The target was 6-carboxy-5,6,7,8-tetrahydropterin synthase from Pseudomonadota. The site was one of its helices and the loops nearby, and the binder was an antibody Fv, numbered here sequentially along each chain. All structures and binding changes came from computer prediction, not from lab measurement.

Target sequence: MQFTVHQRFFFDAAHTLQREVEAAGSRRIHGHTYHAEISVAGPRDPETGMVIDLGHLRTRCAALREQLDHHLLDEVPGLGPATLENLCVFIATALADLRPAPSRVRVWREGVGDGCVLDL

Starting antibody: VH: QVQLQQSGAELVKPGASVKLSCTPSGFNLLNLWIQWVKQRPEQGLEWIGRIYANNGDIKYDPKFQGKATITADTSSNTAYLQLSSLTSEDTAVYYCASFKLQIANIGILHYWGQGTTVTVSS VL: DIEMTQSPSSLGVSVGEKVTMSCKSSQNLYYSNDQKNYLAWYQQKPGQSPKLLIYWASTRASGVPDRFTGTGSGTDFTLTISSVKAEDLAVYYCQQDYSFVLTFGAGTKLELK

Here is the predicted structure of the unmutated complex.
Amino acid sequence: MQFTVHQRFFFDAAHTLQREVEAAGSRRIHGHTYHAEISVAGPRDPETGMVIDLGHLRTRCAALREQLDHHLLDEVPGLGPATLENLCVFIATALADLRPAPSRVRVWREGVGDGCVLDL
Amino acid sequence: QVQLQQSGAELVKPGASVKLSCTPSGFNLLNLWIQWVKQRPEQGLEWIGRIYANNGDIKYDPKFQGKATITADTSSNTAYLQLSSLTSEDTAVYYCASFKLQIANIGILHYWGQGTTVTVSS
Amino acid sequence: DIEMTQSPSSLGVSVGEKVTMSCKSSQNLYYSNDQKNYLAWYQQKPGQSPKLLIYWASTRASGVPDRFTGTGSGTDFTLTISSVKAEDLAVYYCQQDYSFVLTFGAGTKLELK
Repeated sequence: MQFTVHQRFFFDAAHTLQREVEAAGSRRIHGHTYHAEISVAGPRDPETGMVIDLGHLRTRCAALREQLDHHLLDEVPGLGPATLENLCVFIATALADLRPAPSRVRVWREGVGDGCVLDL
Repeated sequence: QVQLQQSGAELVKPGASVKLSCTPSGFNLLNLWIQWVKQRPEQGLEWIGRIYANNGDIKYDPKFQGKATITADTSSNTAYLQLSSLTSEDTAVYYCASFKLQIANIGILHYWGQGTTVTVSS
Repeated sequence: DIEMTQSPSSLGVSVGEKVTMSCKSSQNLYYSNDQKNYLAWYQQKPGQSPKLLIYWASTRASGVPDRFTGTGSGTDFTLTISSVKAEDLAVYYCQQDYSFVLTFGAGTKLELK
């Protein structure tokens, strides 16, 4: 029997990433609320009844949130261009030592209406 | 593809220190878990430790604590392995290696540097 | 540390032969939460870096020929080459990734007879 459990968090961050469609807007500082969802798939551990300890996953997500929340994403080390794709990679890489490792990372901006999914 | 470029061969005296480098090309160091592996001449592979420079997560095999120091410099996109108080036991090839994110397991070493030969001679 | 024991230490073979080599761990490498055995196999040719062949005991890395097969579970693992080619002459290492300290076996050297 397989389950998928998840942990969400959100952060408020700004960026100046230039895009063809948003070129004029992107040269100024833009603030967004970003949402992230980290999914872990697997059977329940027969002794704990859990796929993964969600309390531990929540603690790890809180540490990630501290790196992103209230930051200019252009200046977050290792993120590169402040794209949804790079946010997914950044989050997935930071959690790659978890066991089980994440099966999916999703990042989206509710107010913009866009998102990205990284399947692992 | 991630390519891990390592520094050139070292010939050093006993008691000295040496600092080896590993520079990913085409990829940011902060997006990698860098592992270090030792191979003595005609011997097997020994894990030394790892670093995730983004959050400063460093782990060592207890056998290498005090011998090895793993660091990273994000401005040069380079990870380092420093070996101190060199003896003949430290003569080896030293590899850096990293996982492939799609496999999603940092202990599976998909990318390997070319290795750096360290020779300790009296 | 989890000890990894490989046997034999070396094998003499002819091209086209089937070969089998063993890797045993001192502890169970099976993790029930993701149903995986945390065992990898690497190939190292003379003068080259190791190359990943197999991970999770039986999954071939991309680009690895299907003549390479990993089997086993728990503490006992096997690498099989169904029909050896000259290019397969190398040392083969198993590696556990169950604990935070990675350990390798001593290797099995594959040589021409």

In the starting model, the heavy chain covered the target's P77/G78 loop, the helix carrying F90 and T93, and the following A96 and D97. The light chain sat mainly around the target's R99 and P100.

In the first trial, heavy-chain L30I/L32A left the antibody a weaker predicted binder. Both are CDR-H1 substitutions. I30 rested against the target's P77 and G78 as the leucine had, while A32 gave up only a faint contact with the target's T93. Those contacts do little to explain the drop, though a smaller side chain at 32 may have supported the loop less well.

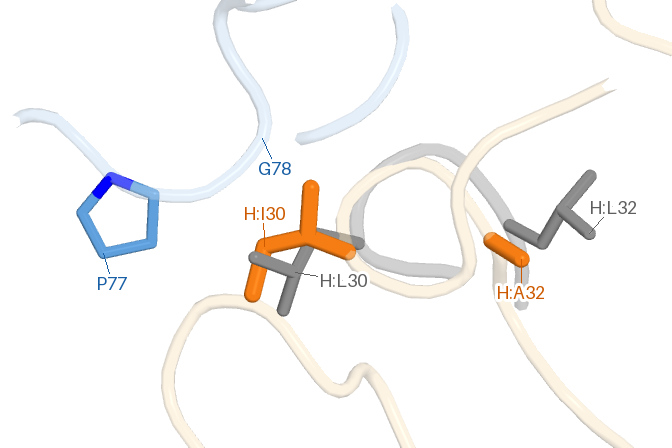
Heavy-chain L30I/L32A near the target's P77 and G78, with old side chains in gray, new ones in orange and target residues in blue. Each close-up shows one of several predicted models, with close polar atoms joined by dashes; the discussion ignores those that don't recur across predictions.

The sequence containing heavy-chain W33Y and light-chain Y98K was predicted to bind about as tightly as the parent sequence. Y33 kept the tryptophan's hydrogen bond to the target's T93 backbone and packed against T93 instead of D97. In CDR-L3, position 98 bonded to the target's R99 through its own backbone, which lysine could do as well as tyrosine. Neither substitution was carried forward.

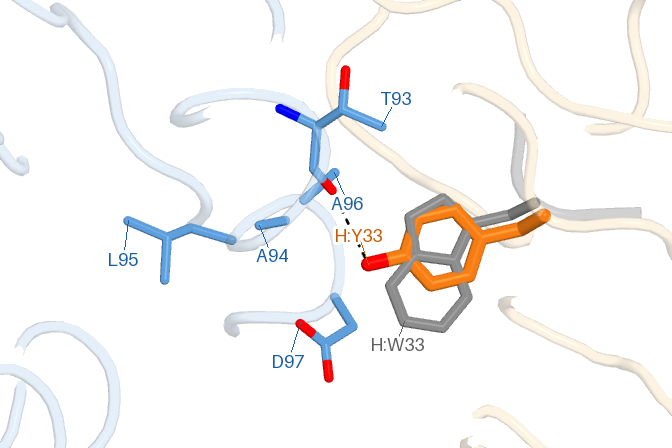
Heavy-chain W33Y beside the target's T93 through D97.

The short version for heavy-chain L101K/I106M: likely much worse binding. In the parent sequence, these CDR-H3 residues lay against the target's A92 (L101) and its A96 and D97 (I106). The variant could not be placed reliably, so there were no new contacts to inspect. A charge beside a small nonpolar residue may have been costly, but replacing branched isoleucine with flexible methionine could also have mattered.

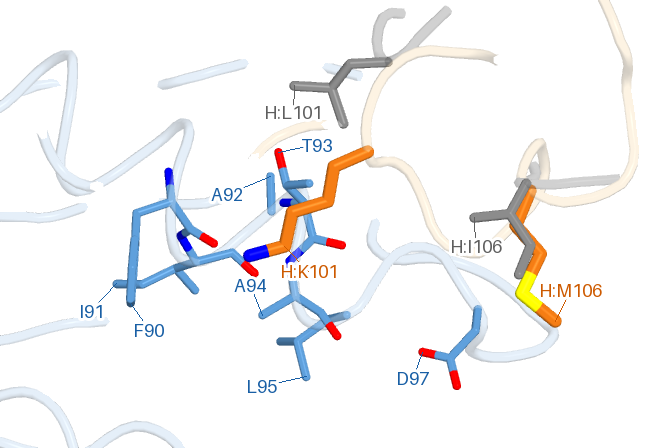
Heavy-chain L101K/I106M laid onto the parent's pose, near target residues including A92, T93 and D97.

For heavy-chain L101E with light-chain Y38L, the computed call was much worse. Again no dependable complex emerged. Since both charges at heavy-chain 101 had now fared badly, the neighborhood of the target's A92 may be too nonpolar for either. However, Y38L also removed a CDR-L1 ring that lay against the target's R99, so the blame could not be assigned.

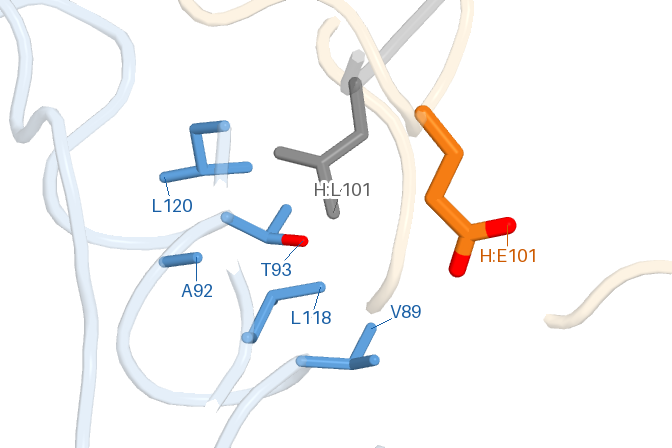
Heavy-chain L101E with the target's V89, A92, T93, L118 and L120.

Versus the parent sequence, heavy-chain N54I with light-chain T59N bound worse in the model. N54, in CDR-H2, had hydrogen-bonded to the target's Q67 and P77 backbone while packing against F90. Isoleucine, having no polar group, kept only the packing. Light-chain 59 made no lasting target contact in either form, which left the missing amide as the likelier cause.

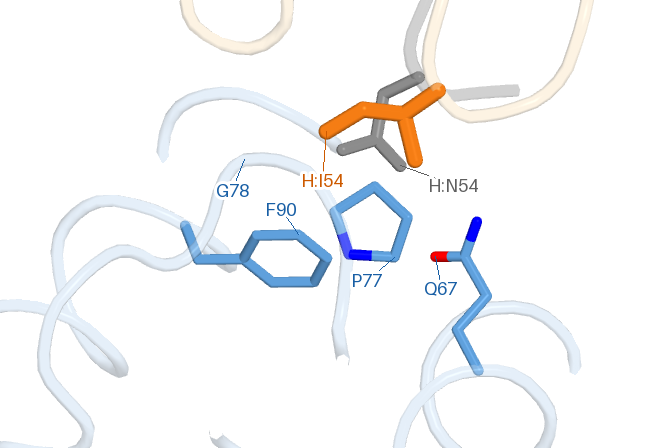
Heavy-chain N54I among the target's Q67, P77, G78 and F90.

Heavy-chain N54I paired with light-chain N33Q gave a weaker predicted binder. I54 again retained only the target's F90. In CDR-L1, the longer Q33 kept its packing on the target's D45 and P100 and its bond to the V51 backbone, and added bonds to the backbones of D45 and M50. Any benefit from those apparently failed to offset the loss at heavy-chain 54.

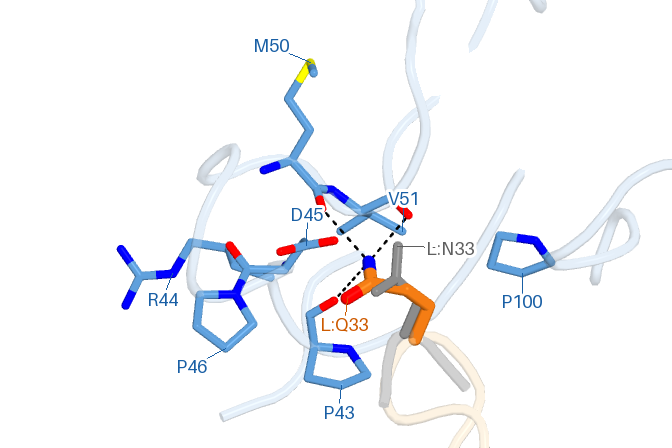
Light-chain N33Q with target residues including D45, M50, V51 and P100.

The sequence containing light-chain D34W/D97W was expected to bind far more loosely. D34, in CDR-L1, had touched the target's P100, and D97, in CDR-L3, had made a backbone hydrogen bond to the target's R99. The variant had no trustworthy binding pose. Tryptophan's bulk may have crowded this loop, and removing acids near an arginine may have contributed.

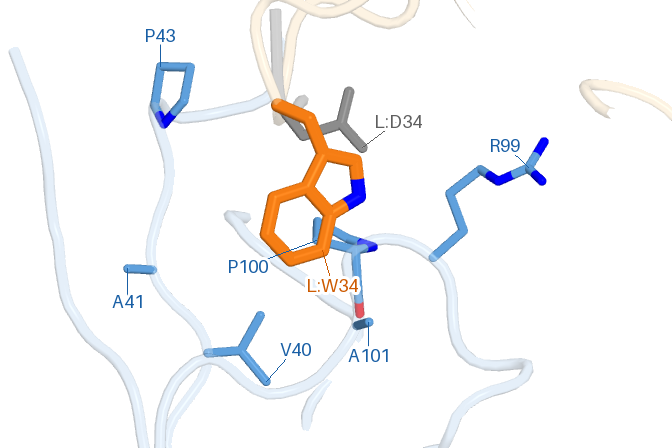
Light-chain D34W laid onto the parent's pose, near target residues including P43, R99 and P100.

The short version for heavy-chain N28Y with light-chain Y98H: likely worse binding. In CDR-H1, N28 had only grazed the target's G78, whereas Y28 packed against G78 and G80. H98 preserved the backbone bond to the target's R99. Elsewhere, heavy-chain N54 and light-chain Y31 lost their bonds to the target's P77 and R99 backbones, respectively. The new packing may therefore have come with an unhelpful shift in the fit.

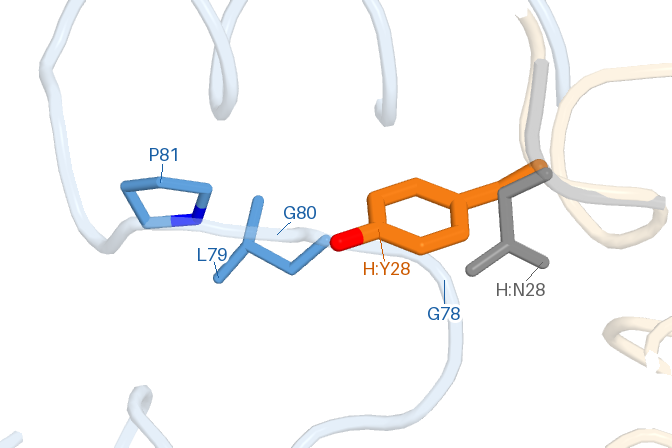
Heavy-chain N28Y beside the target's G78, L79, G80 and P81.

For heavy-chain L101P/A104Y, the predicted call was better. P101 lost the leucine's contact with the target's A92, but Y104, replacing an alanine that hardly reached the target, spread across A92, T93, L118 and L120. A large ring suits such a mostly nonpolar patch, and proline may have helped shape CDR-H3, although neither substitution was tested alone.

Other contacts moved too. Heavy-chain N105 gained a hydrogen bond to the target's R99, and light-chain N33 gained one to the A41 backbone. Heavy-chain F99 left the target's A96, and light-chain Y31 lost its bond to the R99 backbone. This variant became the parent sequence.

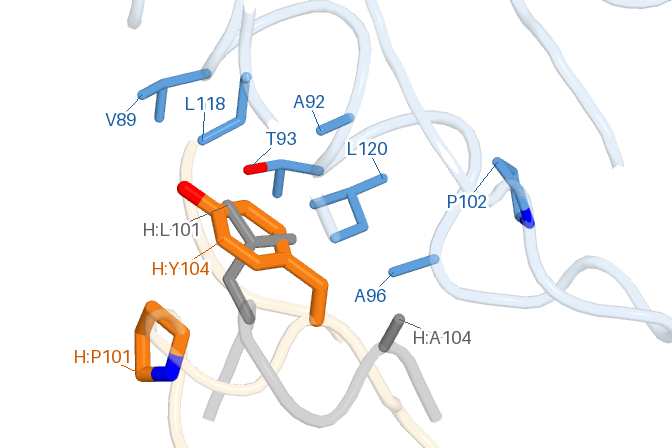
Heavy-chain L101P/A104Y with target residues including A92, T93, L118 and L120.

Versus that new parent sequence, light-chain Y31D/Y38I was predicted to bind far worse. Both CDR-L1 tyrosines had packed against the target's R99, with Y31 also covering P100, and without them the model found no convincing complex. Aromatic rings offer arginine a broad, flat face to lie against. Here an acid and a branched aliphatic side chain apparently could not replace them.

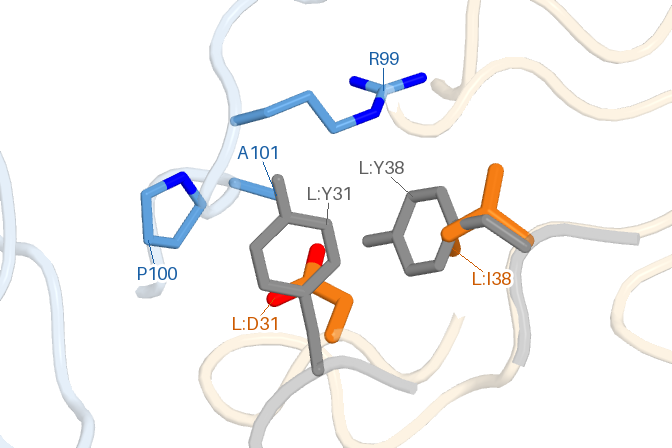
Light-chain Y31D/Y38I laid onto the parent's pose, beside the target's R99, P100 and A101.

Light-chain D97G/F100L left the antibody a stronger predicted binder. Glycine gave up the salt bridge that the aspartate had by then formed with the target's R99, but kept the backbone hydrogen bond. L100 packed against the target's D97 and R99, where the phenylalanine had made no consistent contact. Heavy-chain W33 and F99 also gained packing on the target's A96, and heavy-chain I106 formed a backbone-to-backbone bond with it.

Smaller CDR-L3 side chains may have let both chains settle closer. The salt bridge was dispensable in this combination, suggesting that bulk had mattered more than lost charge in the earlier light-chain D97W variant. Both substitutions joined the parent sequence.

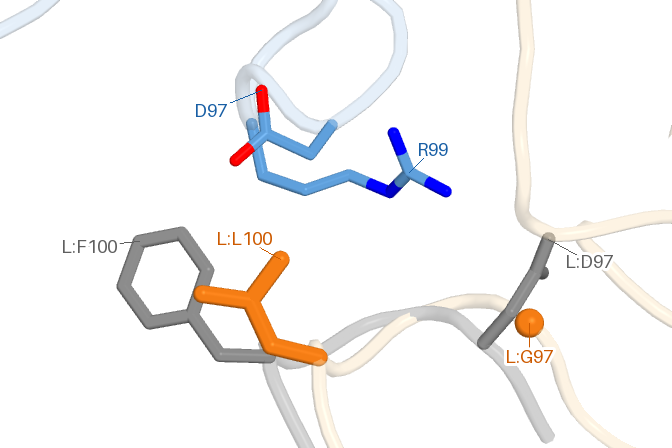
Light-chain D97G/F100L beside the target's D97 and R99.

The sequence containing heavy-chain L30S/N54M bound more loosely in the prediction. The short S30 still touched the target's P77 but no longer G78. M54 packed against the target's Q67 and F90 without the asparagine's hydrogen bonds. As with isoleucine, nonpolar contact seemed a poor trade for the amide, though L30S may have shared the cost.

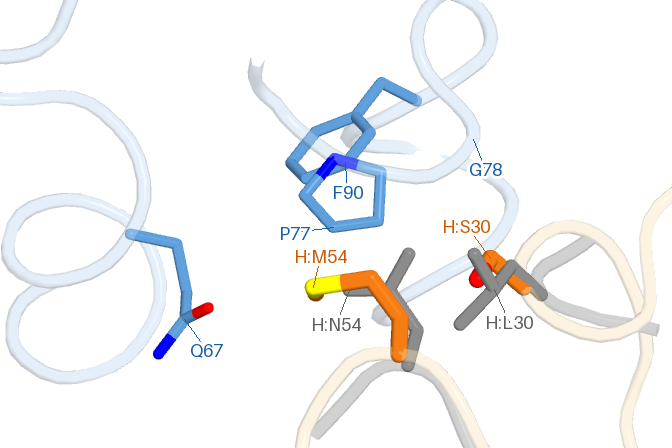
Heavy-chain L30S/N54M with the target's Q67, P77, G78 and F90.

The short version for heavy-chain Y52T with light-chain Y38R: likely much worse binding. Y52, in CDR-H2, had lain across the target's helix at T93 and A94, and Y38 against the target's R99. The variant had no reliable placement. Threonine would cover less of the helix, and R38 would put a positive charge beside another, so either could have been responsible.

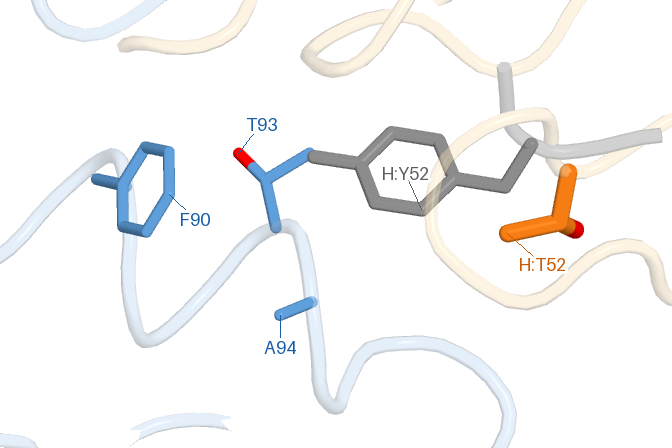
Heavy-chain Y52T near the target's F90, T93 and A94.

For heavy-chain Y52L with light-chain L100F, the modelled call was much worse. The pair removed the ring from the target's T93 and A94 and undid the leucine that packed on its D97 and R99. No credible pose resulted. Earlier designs had docked with light-chain F100, which cast more suspicion on Y52L, but they had also carried aspartate rather than glycine at light-chain 97.

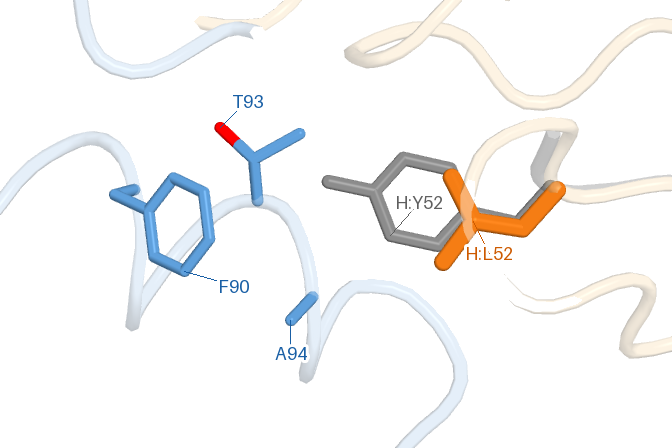
Heavy-chain Y52L laid onto the parent's pose, near the target's F90, T93 and A94.

The best predicted binder overall carried heavy-chain L101P/A104Y and light-chain D97G/F100L: VH: QVQLQQSGAELVKPGASVKLSCTPSGFNLLNLWIQWVKQRPEQGLEWIGRIYANNGDIKYDPKFQGKATITADTSSNTAYLQLSSLTSEDTAVYYCASFKPQIYNIGILHYWGQGTTVTVSS VL: DIEMTQSPSSLGVSVGEKVTMSCKSSQNLYYSNDQKNYLAWYQQKPGQSPKLLIYWASTRASGVPDRFTGTGSGTDFTLTISSVKAEDLAVYYCQQGYSLVLTFGAGTKLELK

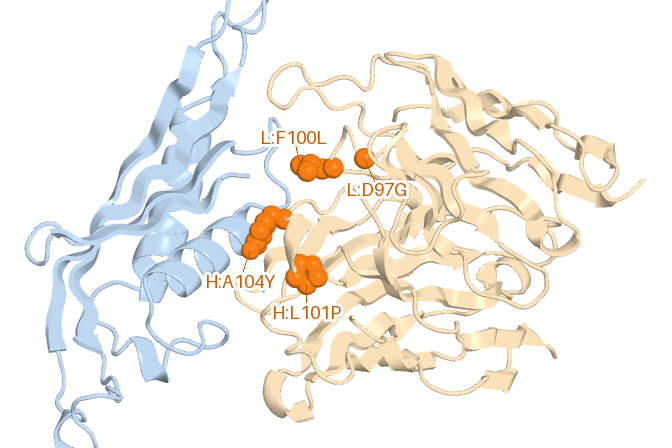
The final complex, with the target in pale blue, the antibody in pale orange and side chains that differ from the start as orange spheres.

Since every trial changed a pair of residues, preferences at single positions remain inferences. On the heavy chain, the predictions favored a large aromatic at 104 over the target's V89, A92, L118 and L120, together with proline at 101. They also favored tyrosine at 52 against the helix, a hydrogen-bonding asparagine at 54 for the target's Q67 and P77, and leucine at 30 by the P77/G78 loop. At 33, tryptophan and tyrosine could each bond to the target's T93 backbone.

On the light chain, they favored tyrosines at 31 and 38 around the target's R99, with glycine at 97 and leucine at 100, and with the backbones of 97 and 98 bonding to that arginine. They argued against a charge at heavy-chain 101, a nonpolar residue at heavy-chain 54, added bulk at light-chain 34 and 97, and losing the rings at heavy-chain 52 or light-chain 31 and 38.